Editing a minibinder against a Sulfuricurvum head-tail adaptor protein

The target is a head-tail adaptor protein from Sulfuricurvum sp., possibly a single domain of it: MRHKIEFVTIGEIRGAMGGVSEGETHFDDARAEIKPISGGERFMSNQLFAEATSQIRCRFVAGITRKHKIKFGTRTFDILDVQNKEEKSVELFIVAKEIL

The starting design is a 78-residue minibinder: HYSDAEVDAIADRFYREMQQAYRRFPSADPVIVRSHVLLAHIDELGVEEDSPEYRAFFRAANRAHRRFERFYRRQQAQ

Predicted structure:
Amino acid sequence: MRHKIEFVTIGEIRGAMGGVSEGETHFDDARAEIKPISGGERFMSNQLFAEATSQIRCRFVAGITRKHKIKFGTRTFDILDVQNKEEKSVELFIVAKEIL
Amino acid sequence: HYSDAEVDAIADRFYREMQQAYRRFPSADPVIVRSHVLLAHIDELGVEEDSPEYRAFFRAANRAHRRFERFYRRQQAQ
Repeated sequence: MRHKIEFVTIGEIRGAMGGVSEGETHFDDARAEIKPISGGERFMSNQLFAEATSQIRCRFVAGITRKHKIKFGTRTFDILDVQNKEEKSVELFIVAKEIL
Repeated sequence: HYSDAEVDAIADRFYREMQQAYRRFPSADPVIVRSHVLLAHIDELGVEEDSPEYRAFFRAANRAHRRFERFYRRQQAQ
């Protein structure tokens, strides 16, 4: 089942009075399929995939990088890898780590 | 800056590493195998996402992945 997710960037947000704070800025939305990464797949990489929790697939969204985060309801994910499937700009495949 | 020949050399190495990972974990999704190999090199070398090095590694990984998918399909068909 596909779910609505939001891509955000983390950066400084200037207030009307010139104050600076750190916050999330909306980047784009997509409908996505979210699937857990298996224990065997995580074991392949003691450092990198031990942290990975989820595979996320959605339609192509331009400009997505590891600097973005994914929001799904109250859940937040760090992006570890982004693949433009077969470089056709049709589908993205994302390896992510849920932040608790 | 990376030449085409340098990218090809990196892709050959990535392809071999993908085959090795598959032999250890044959049930792994090929897309995950690609991420494993690519991220290991990016993190180990401290490569920044906006750099020419990152773009070269990304190109090499995509090239290697296409070769690896053909290999993977042959393994599944045997």

The site spans a helical stretch of the target, including E41, M44 and L48, and strands bearing D81, Q83, F93 and V95. Loops supply R66, K67 and E87. The binder meets this surface mainly through its second helix and the flanking loops. All structures and outcomes here are model predictions, not experimental results.

Each candidate is made from the baseline, the best design so far, and compared with it. Residues belong to the binder unless marked as the target's.

What happens when D43V in helix 2 is paired with F58Y in helix 3?

Prediction: Computed binding is about the same, and the baseline stays. Valine keeps the aspartate's contact with target L48. Tyrosine adds a hydrogen bond to target D81, where phenylalanine only grazed target V82, but the pair brings no net benefit.

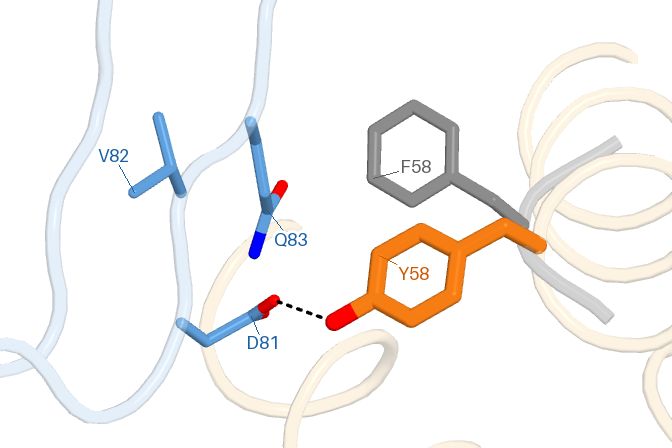
F58Y is shown with target D81, V82 and Q83, with the old side chain gray, the new one orange and target residues blue. These views use one predicted model apiece and draw its polar contacts as dashes; the discussion ignores those that don't recur across predictions.

How do the loop edit F25N and the helix 2 edit L39W fare together?

Prediction: The pair is predicted to be neutral and is not kept. Asparagine trades the ring's contacts with target F43 and M44 for a hydrogen bond to the target G40 backbone. Tryptophan still touches target L48, leaves target L80, reaches target R66 and hydrogen-bonds to target D81. D50 loses its salt bridge to target K67. Gains and losses may cancel.

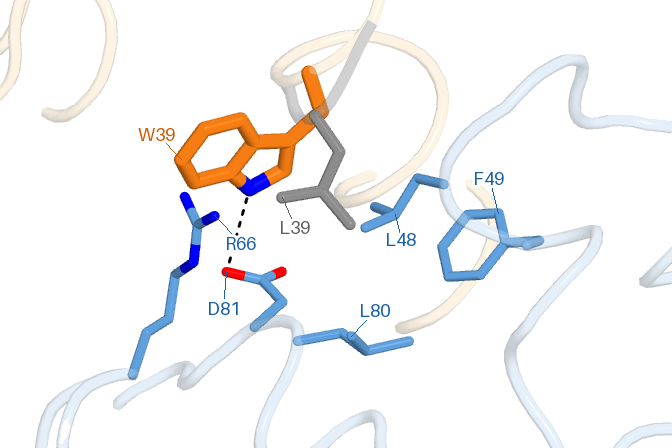
L39W is shown with target L48, F49, R66, L80 and D81.

What does the loop edit E49Y do?

Prediction: Little change in affinity is expected, so the baseline stands. Glutamate's salt bridge to target R66 gives way to tyrosine resting against target K67, and D50 loses its bridge to that lysine. These charge pairs appear replaceable here, perhaps because water weakens exposed salt bridges.

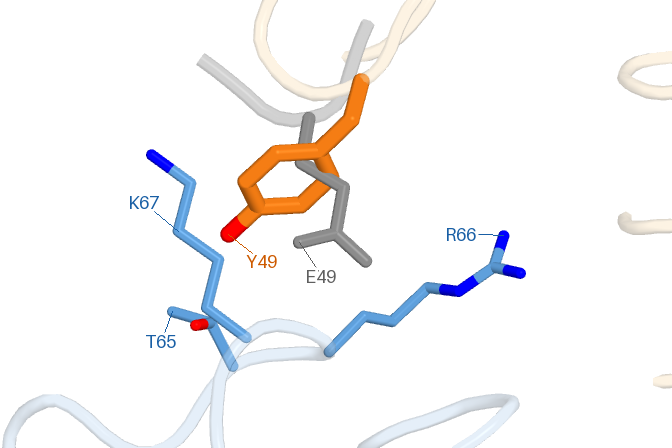
E49Y is shown with target T65, R66 and K67.

What follows from D29S, in the loop before helix 2, with S35A in that helix?

Prediction: Computed binding goes up, and both edits enter the baseline. Residue 29 keeps its backbone hydrogen bond to target E41 but loses a salt bridge to target R57. Residue 35 gives up hydrogen bonds to target D81 and Q83 and contact with target F49, settling against target V95. Removing a negative charge near target E41 may help, as may placing a helix-favoring methyl group beside a valine. The effects cannot be separated.

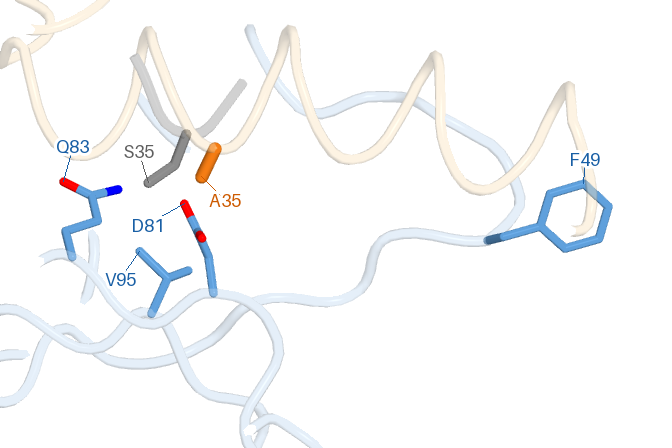
S35A is shown with target F49, D81, Q83 and V95.

What comes of combining V31L and I32N in helix 2?

Prediction: The result is a large predicted loss, and the pair is dropped. V31 lies against target Q55, Q83 and F93, and I32 against target I37 and E41. The candidate cannot be placed reliably, so its contacts are unknown. Leucine may fit poorly, or asparagine may be too polar for its surroundings.

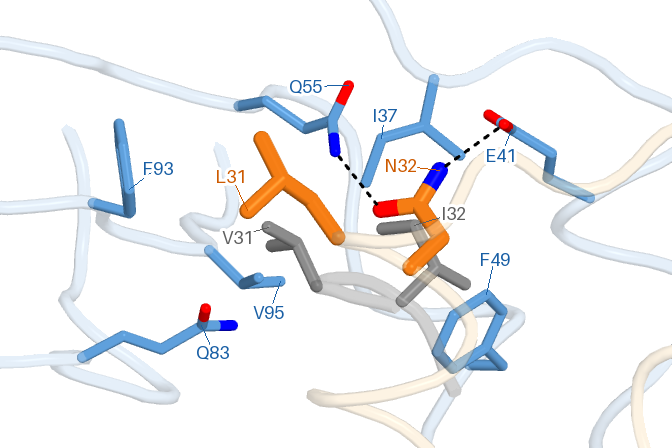
V31L and I32N are shown with target I37, E41, F49, Q55, Q83, F93 and V95.

How does L39Q in helix 2 compare with the baseline?

Prediction: The modelled interface deteriorates, so leucine stays. It nestles against target L80, whereas glutamine only skims that residue and target E51 and R66. Given the tolerated pair containing tryptophan, this position seems to prefer hydrophobic bulk to a flexible amide.

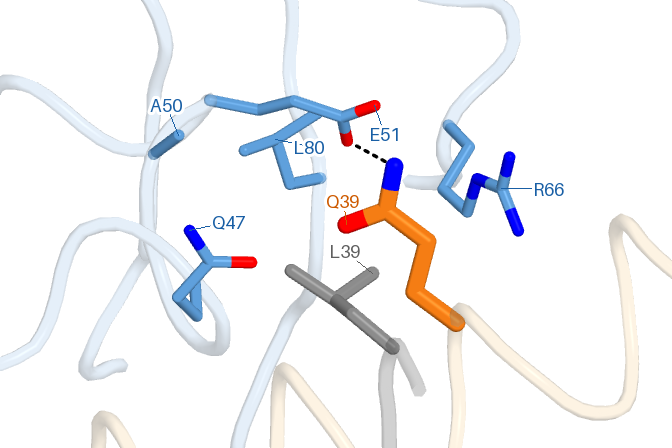
L39Q is shown with target Q47, A50, E51, R66 and L80.

What is the effect of A21L in helix 1 together with H36M in helix 2?

Prediction: The edits are expected to enhance affinity greatly, and both are carried forward. Alanine hardly reaches target M44, but leucine covers it and target L48. Histidine touches target M44 and hydrogen-bonds to its backbone, while methionine lies along target S45, L48 and A50. Together they plausibly bury more of the target's hydrophobic helix face. Elsewhere, D43 gains a salt bridge to target R66.

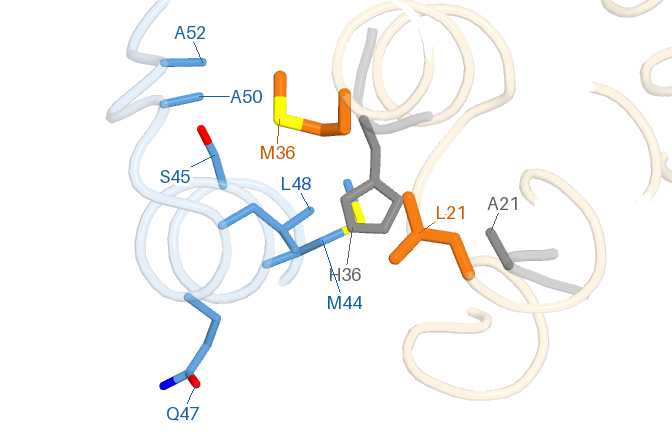
A21L and H36M are shown with target M44, S45, Q47, L48, A50 and A52.

How does the design respond to R34I in helix 2?

Prediction: Computed binding goes down sharply, and arginine is retained. R34 forms a salt bridge with target D81 and leans on target Q83. No dependable binding arrangement emerges with isoleucine, which lacks both the charge and the reach. That salt bridge is probably an anchor.

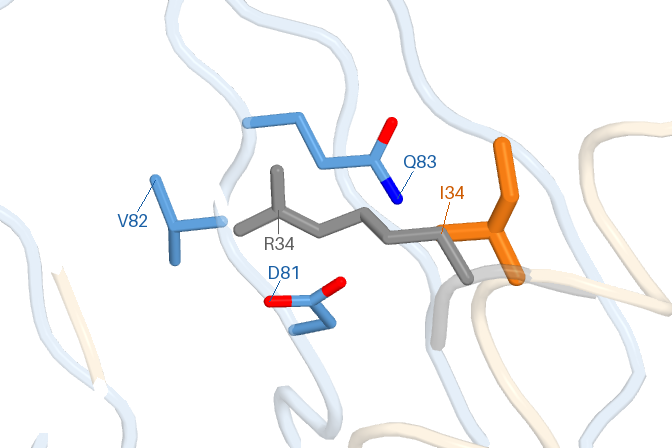
R34I is overlaid on the baseline pose, with target D81, V82 and Q83.

What happens with S29A in the loop and N62G in helix 3?

Prediction: This pair is predicted to be deleterious and is set aside. Alanine preserves the backbone hydrogen bond to target E41 but loses the one made by serine's side chain. Glycine abandons asparagine's hydrogen bond and contact with target E87, and may also loosen the helix. Either edit could be responsible.

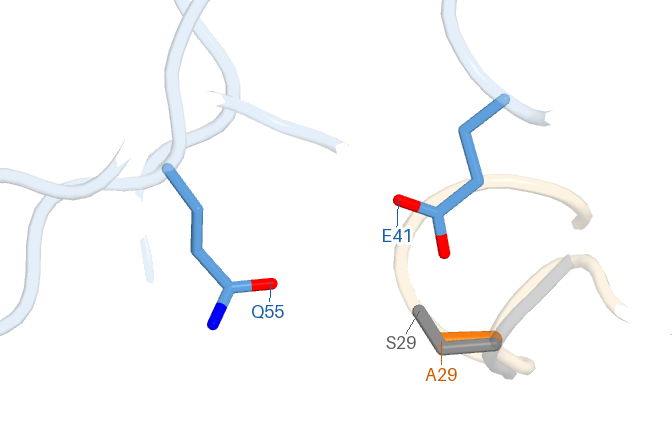
S29A is shown with target E41 and Q55.

What does F58L in helix 3 do by itself?

Prediction: The modelled interface improves, and F58L joins the baseline. Phenylalanine only brushes target D81 and V82, and leucine makes no lasting contact with the target. The contacts do not explain the gain.

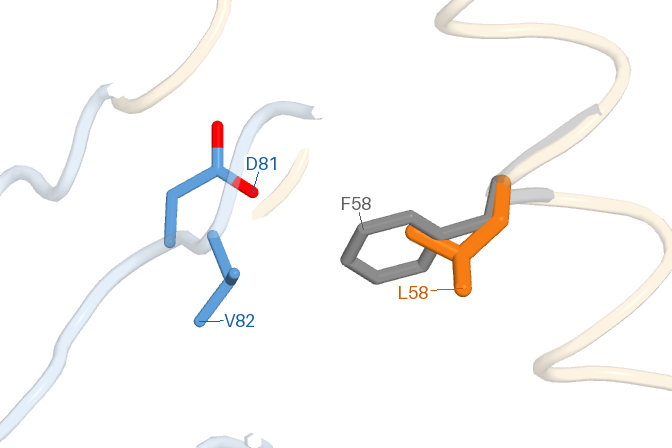
F58L is shown with target D81 and V82.

How do the loop edits F25Y and E49N fare?

Prediction: They are expected to reduce affinity, and neither is kept. Tyrosine holds on to target F43 and M44 but loses target Q47. E49 lies along target T65, R66 and K67, forming a salt bridge and a hydrogen bond with that arginine, whereas asparagine makes only glancing contact. Since E49Y was tolerated earlier, lost charge alone is an uncertain explanation, and F25Y may contribute.

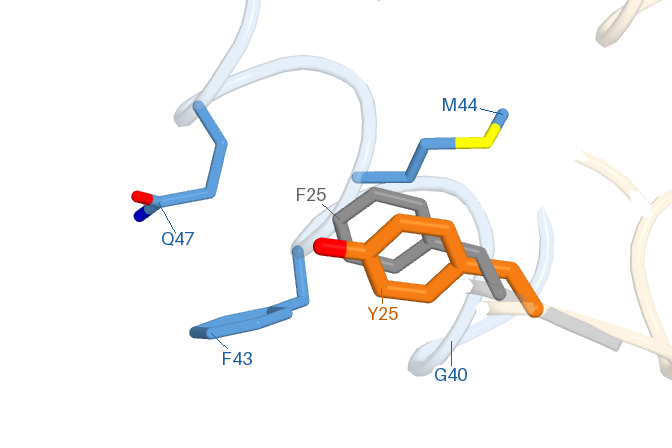
F25Y is shown with target G40, F43, M44 and Q47.

What follows from L21Q in helix 1?

Prediction: A large predicted loss leaves the baseline in place. Leucine sits against target M44 and L48, while glutamine scarcely meets the methionine. M36 also slips off target L48 and A50, and helix 2 gains contacts with target F49. This single edit suggests that a hydrophobic residue 21 supports the surrounding interface.

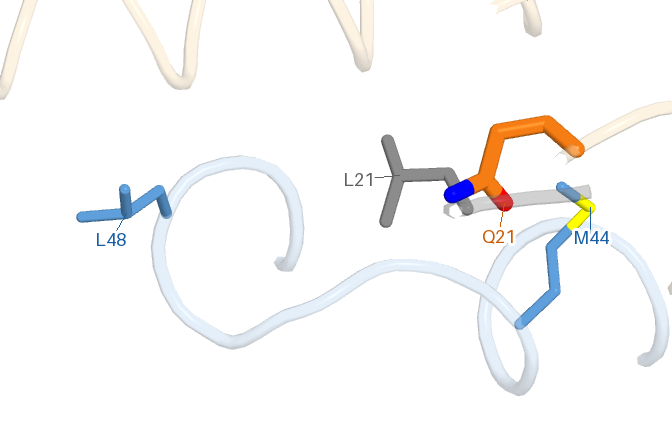
L21Q is shown with target M44 and L48.

What is the outcome of D43Y in helix 2?

Prediction: The modelled interface deteriorates markedly, so aspartate stays. Its salt bridge to target R66 is replaced by a ring contact with target F49, and L39 loses target A50. Valine was tolerated in an earlier pair, before this bridge appeared, so the cost may reflect the lost bridge, tyrosine's bulk, or both.

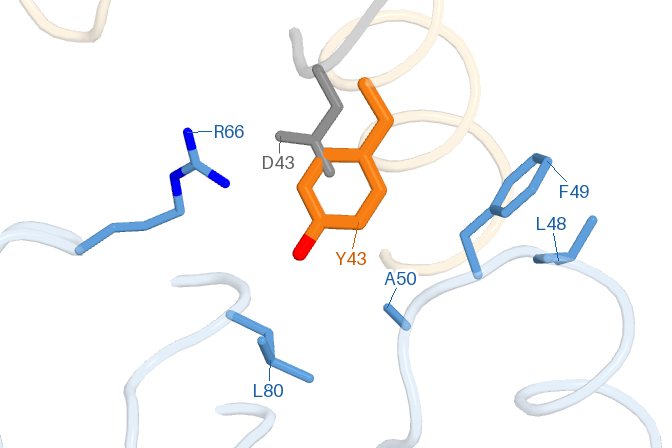
D43Y is shown with target L48, F49, A50, R66 and L80.

What happens when I32V in helix 2 accompanies E49D in the loop?

Prediction: Computed binding hardly moves, and the baseline is unchanged. Valine keeps isoleucine's contacts with target E41 and M44 but loses target I37 and V95. Aspartate preserves the salt bridge to target R66, though not the hydrogen bond to its backbone or the contact with target T65. Shortening seems tolerable here when the chemistry is conserved.

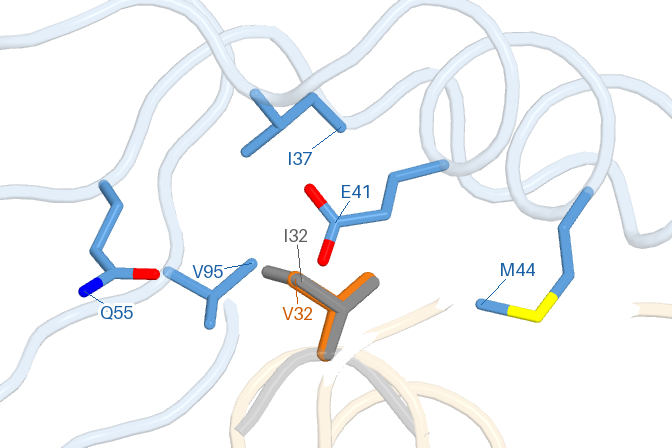
I32V is shown with target I37, E41, M44, Q55 and V95.

How does V33F in helix 2 fare?

Prediction: It is expected to reduce affinity substantially and is discarded. The ring presses against target M44, which valine only grazes. However, L21 loses target L48, F25 loses target F43, and S29 switches its side-chain hydrogen bond from target E41 to target Q55. The added bulk seems to displace neighbors from better contacts.

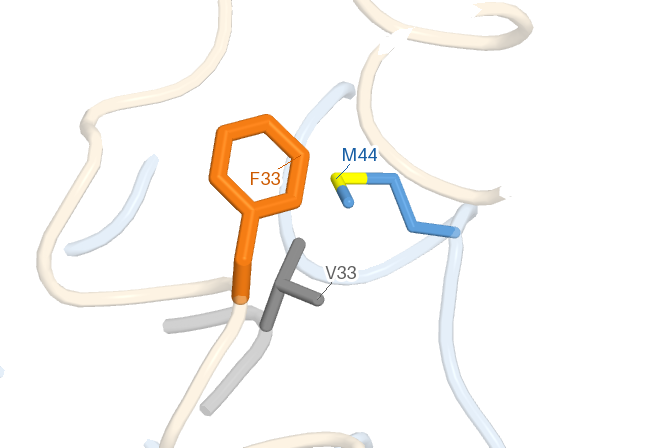
V33F is shown with target M44.

What does I32Y in helix 2 bring?

Prediction: Computed binding goes down steeply, and isoleucine remains. Tyrosine keeps the contacts with target I37, E41, M44 and V95, adds target A52 and hydrogen-bonds to target S45. Yet L21 loses target L48, A28 loses target M44, and V31 loses target Q55. The ring may be too large to let the binder seat as before.

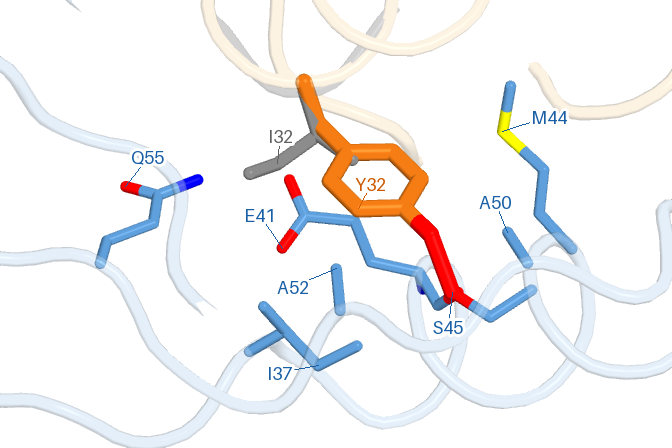
I32Y is shown with target I37, E41, M44, S45, A50, A52 and Q55.

What results from S29D in the loop with I42M in helix 2?

Prediction: The pair is predicted to be strongly deleterious and is not adopted. Aspartate keeps the backbone hydrogen bond to target E41 but replaces serine's side-chain bond with a nearby like charge. Residue 42 only skims target R66 before and after. Repulsion is the likelier cause, consistent with the earlier predicted gain involving D29S, though neither edit is tested alone.

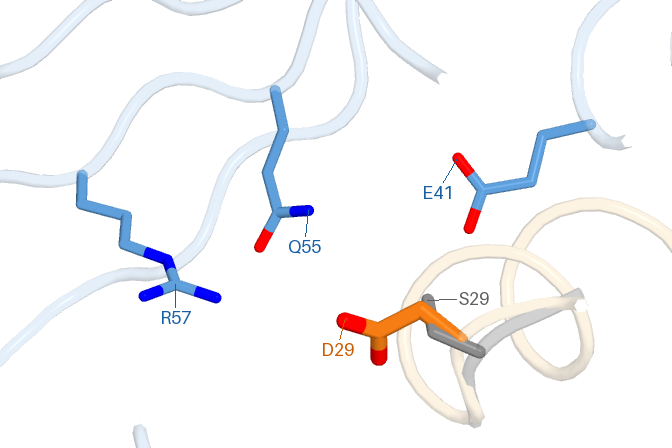
S29D is shown with target E41, Q55 and R57.

The best design overall carries A21L, D29S, S35A, H36M and F58L. It shows a large predicted gain over the start, with a confidently modelled interface. Its sequence is: HYSDAEVDAIADRFYREMQQLYRRFPSASPVIVRAMVLLAHIDELGVEEDSPEYRAFLRAANRAHRRFERFYRRQQAQ

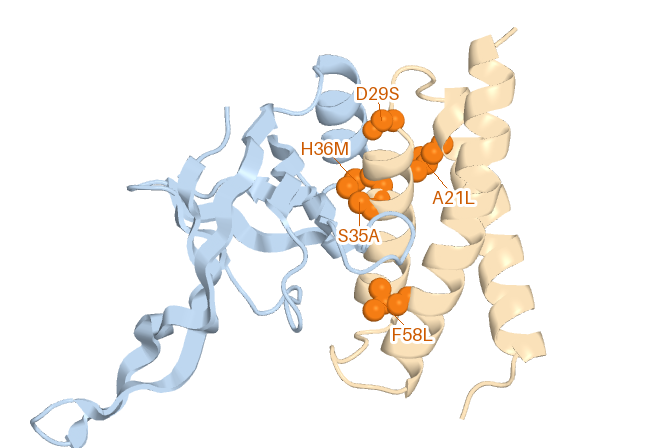
The whole final complex is shown with the target pale blue, the binder pale orange and side chains that differ from the start as orange spheres.

For this target, the predictions favor fitted hydrophobic side chains around target M44 and L48, with leucine at 21 and, from a paired edit, methionine at 36. F25 and V31 extend the contact to target F43 and F93. Position 32 suits isoleucine or valine, and position 39 a hydrophobic residue near target L80. Alanine at 35 fits against target V95, though it too arrives in a pair. Leucine is preferred to phenylalanine at 58, for reasons the contacts leave open.

The favored polar partners are R34 for target D81, D43 for target R66 and, less certainly, S29 for target E41 and N62 for target E87. Position 49 is more forgiving. The predictions argue against glutamine at 21 or 39, isoleucine at 34, and probably a negative charge at 29. They also disfavor the aromatic rings tried at 32, 33 and 43, where new contacts come at the expense of existing ones.